Fitting an antibody to a loop and helix of CbiX

The antibody covered a patch of the cobalamin biosynthesis protein CbiX built around an exposed loop and the helix that follows it. This surface mixed nonpolar side chains with accessible backbone, and charged residues lay within and around it. All structures and binding changes described here were computed, not measured in the lab.

Target sequence: MRQFKSIIRCKLLNKIRKSLLIVAHGSRKKVSNIEIHQLANNISMKLKSFPIVEACFLEIAEPSIPQGIEICVQKGASEVLIMPYFLAAGRHVIEDIPNIVDNERVKYPGIAITSLPYFGSSPVIVDILKSLAENNI

Starting antibody variable domains: VH: QVQLQESGPGLVKPSETLSLTCTVSGFSDDDYFWHWVRQAPGKGLEWLGVIYYNGITSYNTPFTSRLTISVDTSKNQFSLKLSSVTAADTAVYYCARTDDGVFEHWGQGTLVTVSS VL: EIVLTQSPDFQSVTPKEKVTITCRASQSVLRRLHWYQQKPDQSPKLLIKHVSESVSGIPSRFSGSGSGTDFTLTINSLEAEDAATYYCQQNLDYPRTFGQGTKLEIK

Co-folded model of the target and the binder:
């Protein structure tokens, strides 16, 4: 009950609150998972149209994808954009994440949950790799 | 090494509030998740809820109106309050810590009996 | 909520035999499935994490397998001290849920 009061107030004000949920694989190496949380924080400081930016993990680490969506909703999100932070479209991108997201849509019928294309599919990746190769040699 | 120990009254009257404290020693990290789990006599394990390091809680659905989990970092303690108890709340209560979502550390458990 | 169903509820077993316990989830939990052992009047003890990952101090006769919705705990050569109740547990979503338990007794 206490957890949902801010969500109700946001909807009563007819305000759309966007959230970005970064989904990484998850690692037994905690420093790797901290790096993803730091990425989410850094993005949050640059994205004015997304008041909520969170990280979550497919495997091992917490929060899991369902937990990450719940955190966004508890913070007042009316829209959750899933960003798969993966370089290639393997089973996790094609099957695992979509299946979890479909189940989550059932749990939150009043919340728009949308999967963005995975990070590695961005055409900007080529420019990033070029810049890194030329500037560090 | 982390150690957890439950403490509190072993007997609670119906309709009153069950109150337990978990004392944590060997505490070395602020980013763990702290849980309460119970087990009625002869029954299985039932998850009650969690408090995150950032103060966010999540409670099992049957308990959302009756359960409060809180933390006192100055005493290295986290607490359980379960209001309006009945005989169905008689159980062994465990505090536990997860590492990567796995219950690696458990308290010894404390039996709480709800009886008039 | 994700329901975990174990099989069997109870099994009387012979020492040195292979024992399997199954856990079925009501939806995919990927590899977020863990196994615990509980002896009478004791706290649960972690046996296997993340489906098949070994835990320090746990005998190598315990192993786990599966993914998604179907998981198995195997005891390859049962010993008398393995008489206990075994639970699977998922951490994909809240509420955290446990299987109903499987009790093993020695014949």
């Amino acid at each position: 009950m206490r957890q949902f009061k801010s969500i109700i107030r946001c909807k009563l004000l007819n305000k759309i609150r966007k959230s970005l949920l970064i989904v990484a694989h998850g690692s037994r190496k905690k420093v790797s998972n901290i790096e993803i949380h730091q990425l989410a924080n850094n993005i949050s400081m640059k994205l004015k149209s997304f008041p909520i930016v969170e990280a979550c993990f497919l495997e091992i680490a917490e929060p899991s994808i369902p937990q990450g969506i719940e955190i966004c909703v508890q913070k007042g999100a009316s829209e959750v954009l899933i960003m798969p932070y993966f370089l290639a479209a393997g089973r996790h991108v094609i099957e695992d994440i979509p299946n979890i997201v479909d189940n989550e849509r059932v749990k939150y019928p009043g919340i728009a949950i949308t999967s963005l294309p995975y990070f590695g599919s961005s055409p900007v990746i080529v420019d990033i790799l070029k810049s890194l190769a030329e500037n560090n040699i | 090494q982390v150690q957890l120990q439950e403490s509190g009254p072993g007997l609670v009257k119906p309709s009153e509030t069950l109150s337990l404290t978990c004392t944590v020693s060997g505490f070395s990290d602020d980013d763990y998740f702290w849980h309460w789990v119970r087990q009625a006599p002869g029954k299985g394990l039932e998850w009650l809820g969690v408090i995150y390091y950032n103060g966010i809680t999540s409670y099992n659905t049957p308990f959302t109106s009756r359960l409060t989990i809180s933390v006192d970092t100055s005493k290295n303690q986290f607490s359980l309050k379960l209001s309006s108890v009945t005989a169905a709340d008689t159980a062994v209560y465990y505090c536990a810590r997860t590492d990567d979502g796995v219950f690696e550390h458990w308290g010894q458990g404390t039996l709480v009996t709800v009886s008039s | 909520e994700i329901v975990l169903t174990q099989s069997p509820d109870f099994q009387s077993v012979t020492p040195k035999e292979k024992v399997t316990i199954t856990c079925r989830a009501s939806q995919s939990v990927l590899r977020r499935l863990h196994w615990y052992q509980q002896k009478p009047d004791q706290s649960p003890k972690l046996l296997i994490k993340h489906v098949s990952e070994s835990v320090s101090g746990i005998p190598s006769r315990f192993s786990g397998s599966g993914s998604g919705t179907d998981f198995t705990l195997t005891i390859n050569s049962l010993e008398a001290e393995d008489a206990a109740t075994y639970y699977c547990q998922q951490n994909l979503d809240y509420p955290r849920t446990f299987g109903q338990g499987t009790k093993l007794e020695i014949k």

HC and LC denote the antibody's heavy and light chains, numbered sequentially along each chain, and CDRs are its binding loops. At the start, LC R32 hydrogen bonded to the backbone of target F57, L58 and A61, while HC D100 and LC H50 rested against target I60. Salt bridges linked HC D99 to target K30, LC E53 to target R28, LC D93 to target K107 and LC R96 to target E62. Each design was made from the running best, initially this antibody.

The first design, HC F33Y with LC L92F, had higher predicted affinity than the start. In CDR-L3, phenylalanine kept the backbone hydrogen bond to target S64 and the contact with target P66, and also reached target I100. In CDR-H1, tyrosine lay against target E62 as its predecessor had. Elsewhere, LC N91 gained hydrogen bonds to target E62 and Q67, while LC Y94 lost its bond to the latter. Wider nonpolar contact may have helped, but neither replacement was tested alone. Both were carried forward.

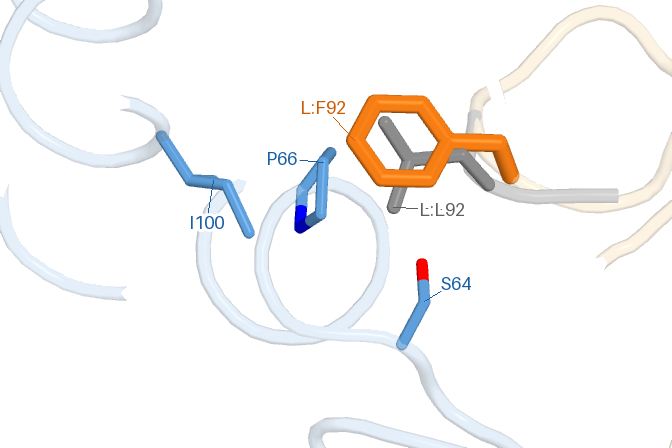
LC L92F with target S64, P66 and I100, showing the old side chain in gray, the new in orange and the target residues in blue. The close-ups each come from a single predicted structure, whose polar contacts are dashed; some don't hold up in repeat predictions, and the text doesn't count them.

For LC N91S, the prediction was better binding. The CDR-L3 asparagine had hydrogen bonded to target E62 and, through its backbone, to target Q67, whereas serine only grazed target S64 and Q67. Meanwhile, LC R96 gained a hydrogen bond to target Q67. A smaller residue may have let its neighbours settle, though the contacts did not clearly explain the gain. This design became the running best.

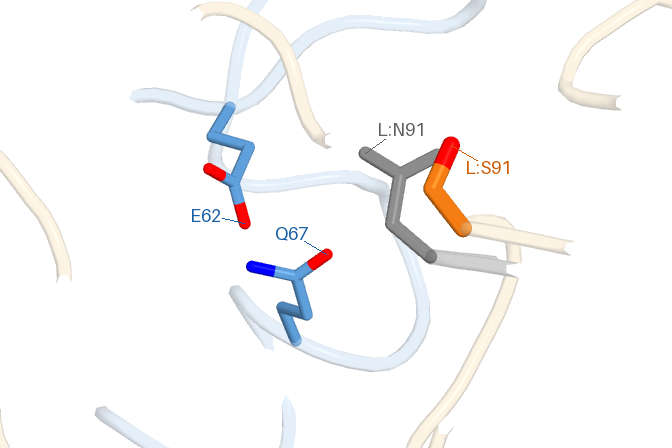
LC N91S beside target E62 and Q67.

Next, HC D100F and LC F92R were examined together, and predicted binding was greatly diminished. In CDR-H3, phenylalanine gave up a salt bridge to target K30 and instead lay against target R28 and K30. The LC arginine lost contact with target I100 and paired with target E104, but also approached the like charge of target K107. This design alone could not apportion the loss, and neither replacement was kept.

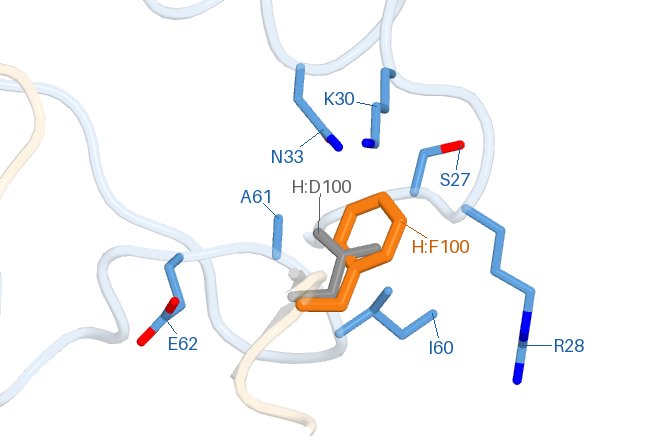
HC D100F among target R28, K30, I60 and A61.

The variant carrying only LC F92R had far lower predicted affinity than the running best. The backbone bond to target S64 survived, but the ring's contacts with target P66 and I100 disappeared. New hydrogen bonds from LC Y94 to target E62 and Q67 did not compensate. A flexible, charged side chain probably suited this nonpolar patch poorly, and phenylalanine stayed.

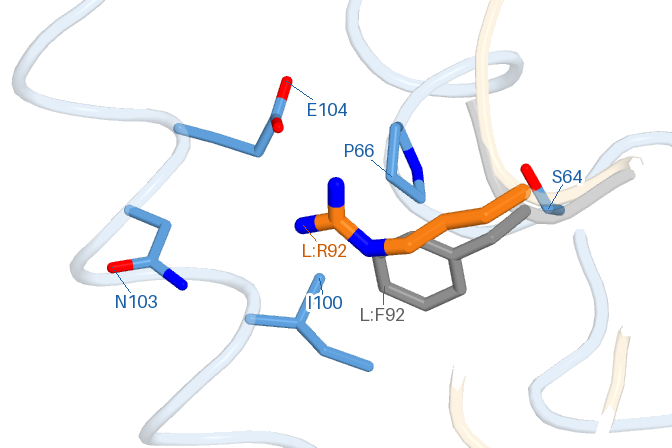
LC F92R near target S64, P66, I100 and E104.

For HC D100F alone, the prediction was no real difference. Phenylalanine again traded the salt bridge for packing against target R28 and K30, while keeping contact with target I60 and A61. The exchange seemed roughly even, which pointed to LC F92R as the source of the earlier pair's loss. The running best was unchanged.

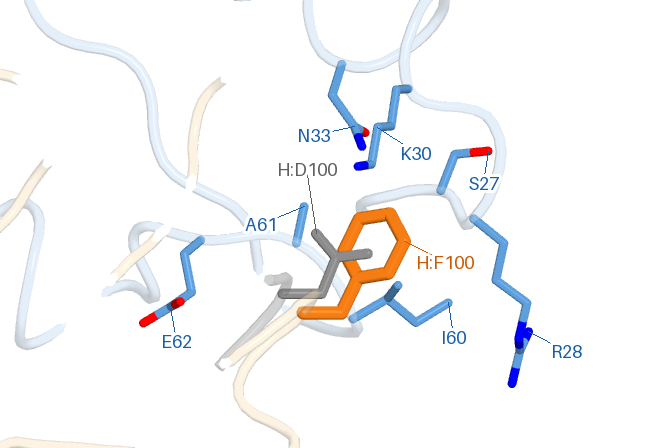
HC D100F with target R28, K30, I60 and A61.

When HC Y33K was examined, modelled binding fell sharply. Tyrosine had rested against target E62, but lysine scarcely reached it and formed no salt bridge despite their opposite charges. Hydrogen bonds from HC T57 to target Q74 and from LC R96 to target Q67 also vanished. Drawing a charge out of water without giving it a partner is costly, which may have mattered here. Tyrosine was retained.

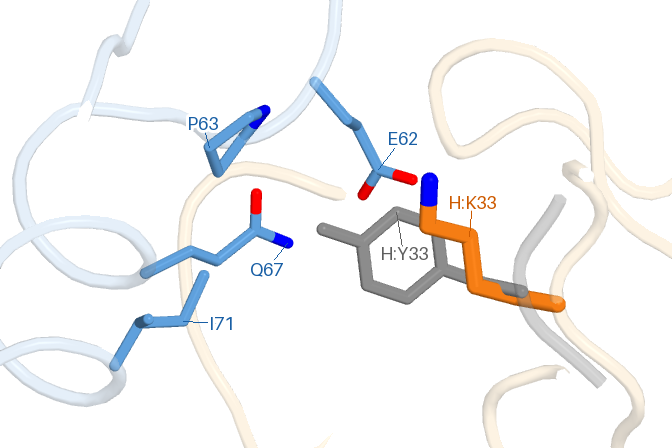
HC Y33K near target E62, P63, Q67 and I71.

Variant LC R32N had much lower computed affinity than the running best. The CDR-L1 arginine had bonded to the backbone of target F57, L58, I60 and A61 while lying against target E59 and S64. Asparagine kept only the bond to target I60, and the antibody shifted on the target. Arginine's long reach and broad, hydrogen-donating tip probably let it span the loop as a short amide could not. It stayed in place.

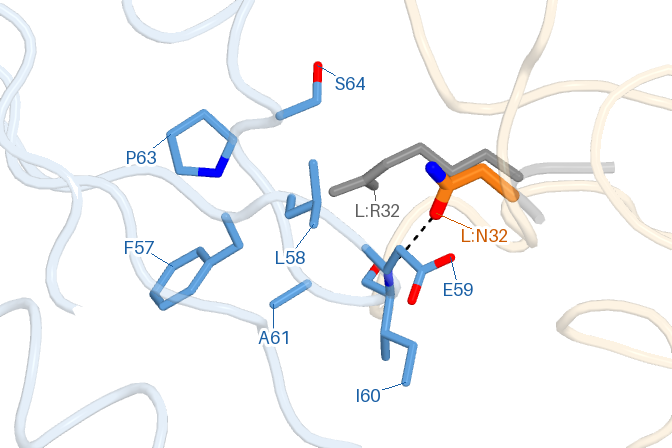
LC R32N along target F57, L58, E59, I60 and A61.

For LC Y94N, the predicted verdict was better binding. The CDR-L3 tyrosine had leaned on target Q67, whereas asparagine hydrogen bonded to target E70, about a turn further along the helix. Target Q67 also changed partners, from LC R96 to the backbone of LC S91. A compact amide appeared to suit this polar helix face better than a bulky ring. The replacement joined the running best.

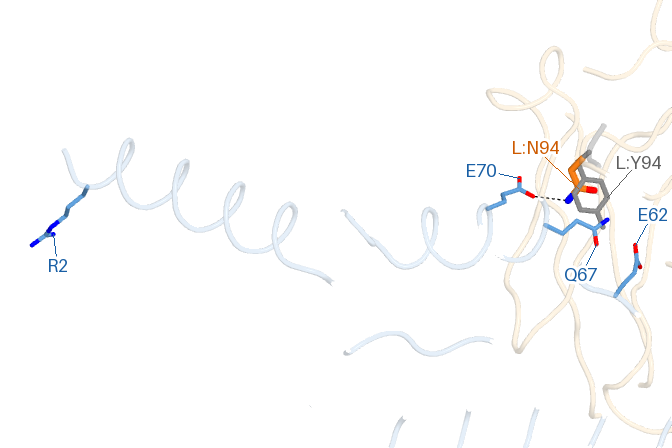
LC Y94N beside target E62, Q67 and E70.

HC D31I and LC V55L were then examined, and predicted binding was essentially unaffected. Neither original residue had a steady hold on the target. The CDR-H1 isoleucine merely brushed target H37, and the CDR-L2 leucine still had no lasting contact. Added nonpolar bulk presumably had little to work against there, and neither was adopted.

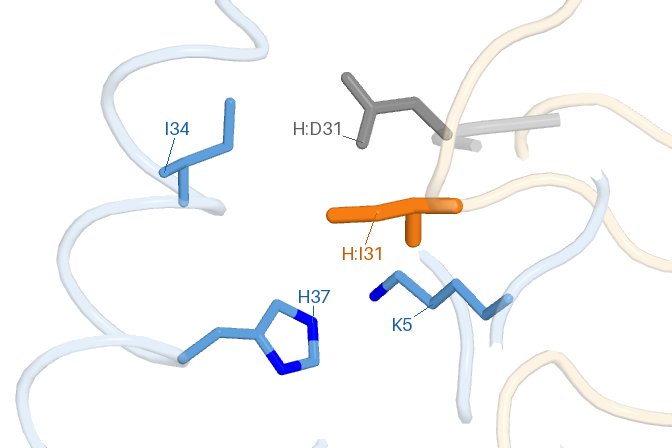
HC D31I near target K5, I34 and H37.

The design with HC Y53F and LC D93Y had predicted affinity similar to the running best. The CDR-H2 replacement removed a faint contact with target H37. The LC tyrosine stayed against target P66 but shed both the salt bridge to target K107 and the unfavourable closeness to target E104. Losing an attraction and a repulsion together may have cancelled out. The pair was set aside.

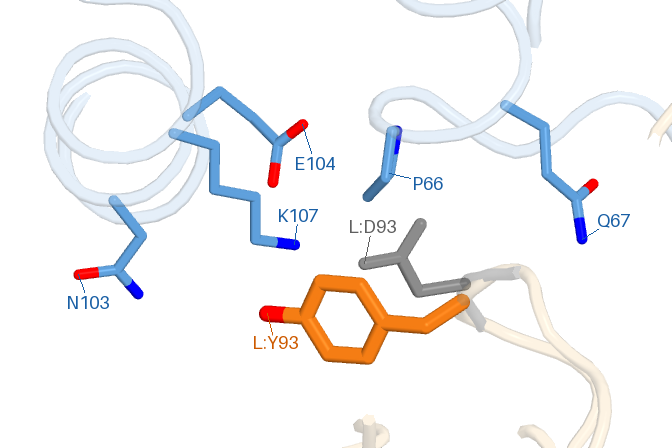
LC D93Y with target P66, E104 and K107.

For HC D100G with LC F92Y, the prediction was little change. Glycine only skimmed target I60 and A61, where aspartate had packed. Tyrosine preserved the contacts with target S64 and P66 but not target I100, and HC T98 gained a hydrogen bond to target E62. Set beside the arginine result, this suggested that a ring against target P66 mattered more than reaching target I100, although the paired replacement left that uncertain. Neither was carried forward.

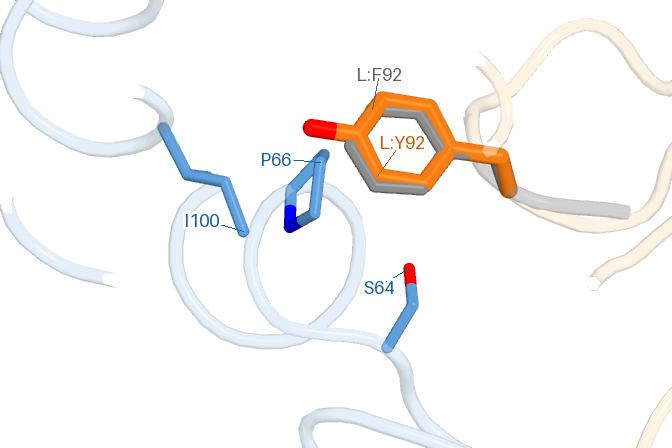
LC F92Y beside target S64, P66 and I100.

LC R32N was examined again, now with LC N94 present, and predicted binding was diminished. The arginine's backbone network once more shrank to the bond with target I60. The loss was plain, though smaller than before, and a new bond from HC T98 to target E62 did not make it up. A penalty in both backgrounds strengthened the case for arginine, which remained.

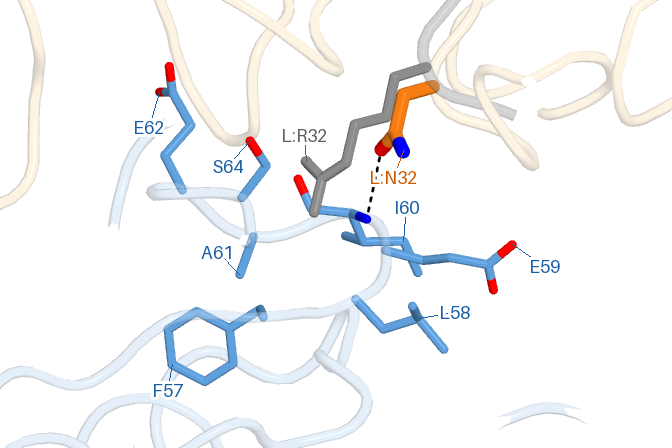
LC R32N with target F57, L58, I60, A61 and S64.

Variant LC R96Y had modelled affinity close to that of the running best. The CDR-L3 arginine's salt bridge to target E62 gave way to tyrosine hydrogen bonds with target E62 and Q67, plus packing against the latter. The target's glutamate thus seemed to accept a neutral donor when other contacts came with it. Arginine was kept.

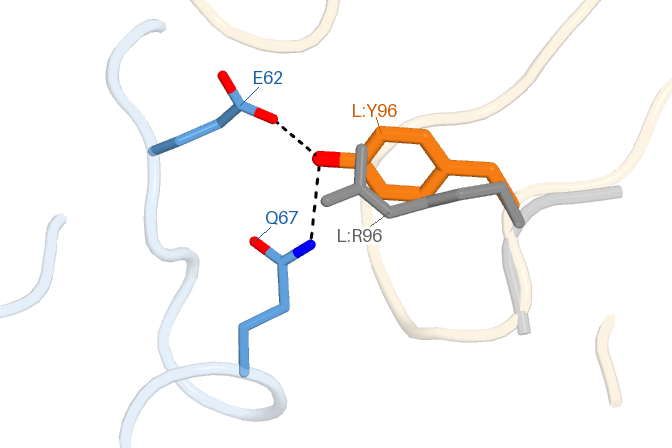
LC R96Y beside target E62 and Q67.

For HC Y33L, the computed verdict was no appreciable difference. Leucine lost tyrosine's hydrogen bond to the backbone of target E62 but still rested against that residue. Neither the hydroxyl nor the aromatic ring therefore appeared essential. The running best kept its tyrosine.

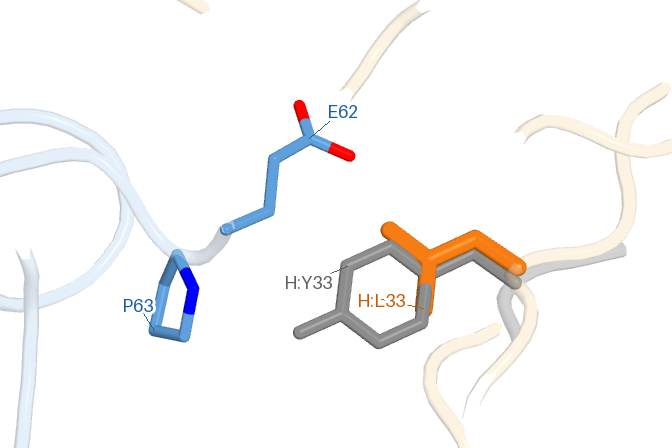
HC Y33L near target E62 and P63.

When HC Y33W and HC D100E were examined together, predicted binding hardly moved. Tryptophan lost the backbone bond to target E62 and made only glancing contact. The longer glutamate reached target R28 for a salt bridge, staying against target I60 but leaving target A61. Since tryptophan and lysine both loosened contact with target E62, lysine's penalty more likely reflected its charge, unless the new salt bridge masked a loss here. Neither replacement was kept.

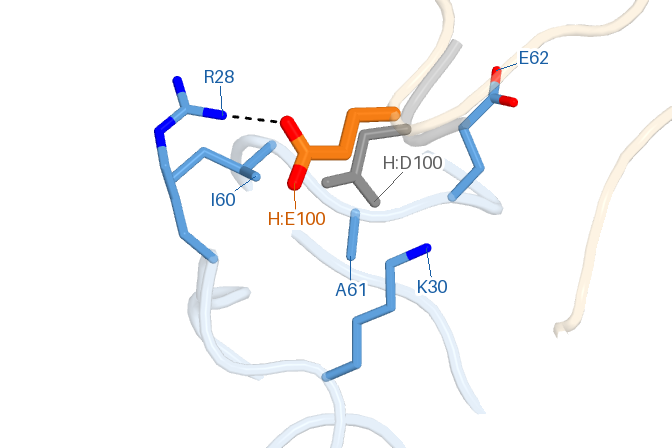
HC D100E among target R28, K30, I60 and A61.

The variant with LC S91N and LC D93E had about the same expected affinity as the running best. Asparagine regained its hydrogen bond to target E62, while the backbone of HC G101 lost its own. Glutamate behaved like aspartate, touching target P66 and pairing with target K107 near the like charge of target E104. Serine's earlier advantage was not evident in this combination, so it may have depended on its neighbours. The running best stood.

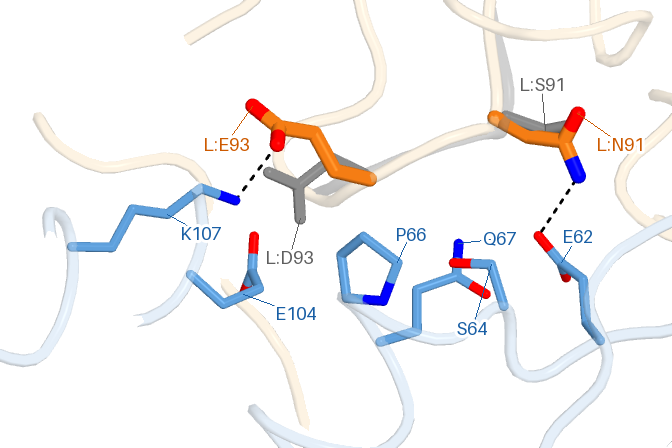
LC D93E and LC S91N with target E62, P66, Q67, E104 and K107.

For HC Y53V, the prediction was much the same binding. Tyrosine had only brushed target H37, and valine made no stable contact, although nearby HC I56 came to rest on target Q74. As with phenylalanine earlier, this edge position seemed to contribute little. The replacement was not adopted.

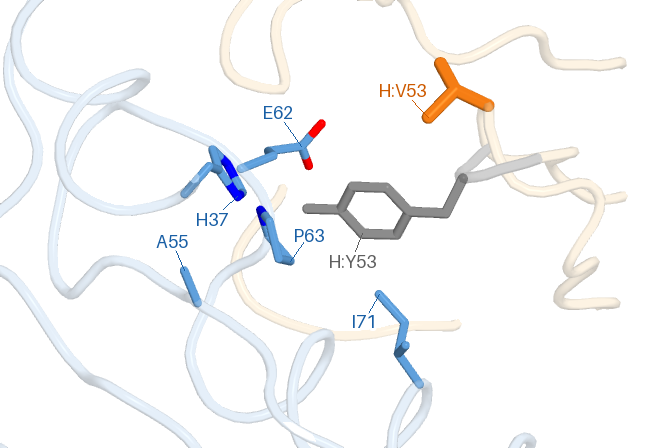
HC Y53V with target H37, E62, P63 and I71.

The overall best design carried HC F33Y with LC N91S, L92F and Y94N. It was predicted to bind far better than the start, and its interface was modelled with confidence.

Final sequences: VH: QVQLQESGPGLVKPSETLSLTCTVSGFSDDDYYWHWVRQAPGKGLEWLGVIYYNGITSYNTPFTSRLTISVDTSKNQFSLKLSSVTAADTAVYYCARTDDGVFEHWGQGTLVTVSS VL: EIVLTQSPDFQSVTPKEKVTITCRASQSVLRRLHWYQQKPDQSPKLLIKHVSESVSGIPSRFSGSGSGTDFTLTINSLEAEDAATYYCQQSFDNPRTFGQGTKLEIK

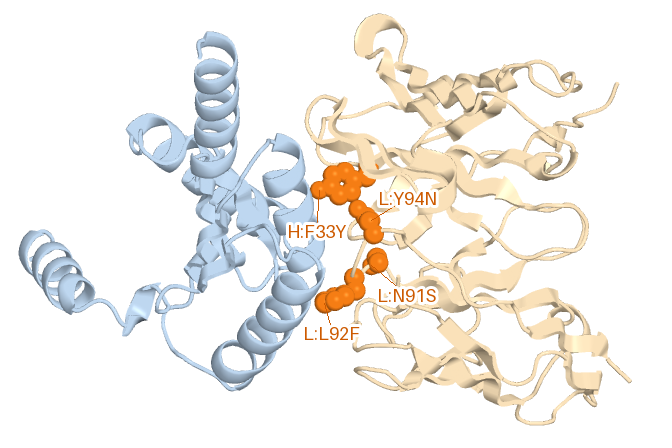
The final complex, with the target in pale blue, the antibody in pale orange and the side chains that differ from the start as orange spheres.

Taken together, the predictions favoured a binder that held the target loop by its backbone and covered the nonpolar patch beside it. That meant arginine at LC 32, reaching from target F57 to A61, and an aromatic ring at LC 92 against target P66. Along the helix they favoured small polar residues: asparagine at LC 94 for target E70 and, less firmly, serine at LC 91. Around target E62, they accepted an uncharged, fairly bulky residue at HC 33 and either arginine or tyrosine as a donor at LC 96.

HC 31, 53 and 100 and LC 55 and 93 tolerated the replacements tried, mostly in pairs, without predicted gain. The salt bridges from HC D99 to target K30 and from LC E53 to target R28 persisted, but their worth was never tested. What the predictions argued against was shortening LC R32 to asparagine, or placing a positive charge at HC 33 or LC 92, even with a target glutamate nearby.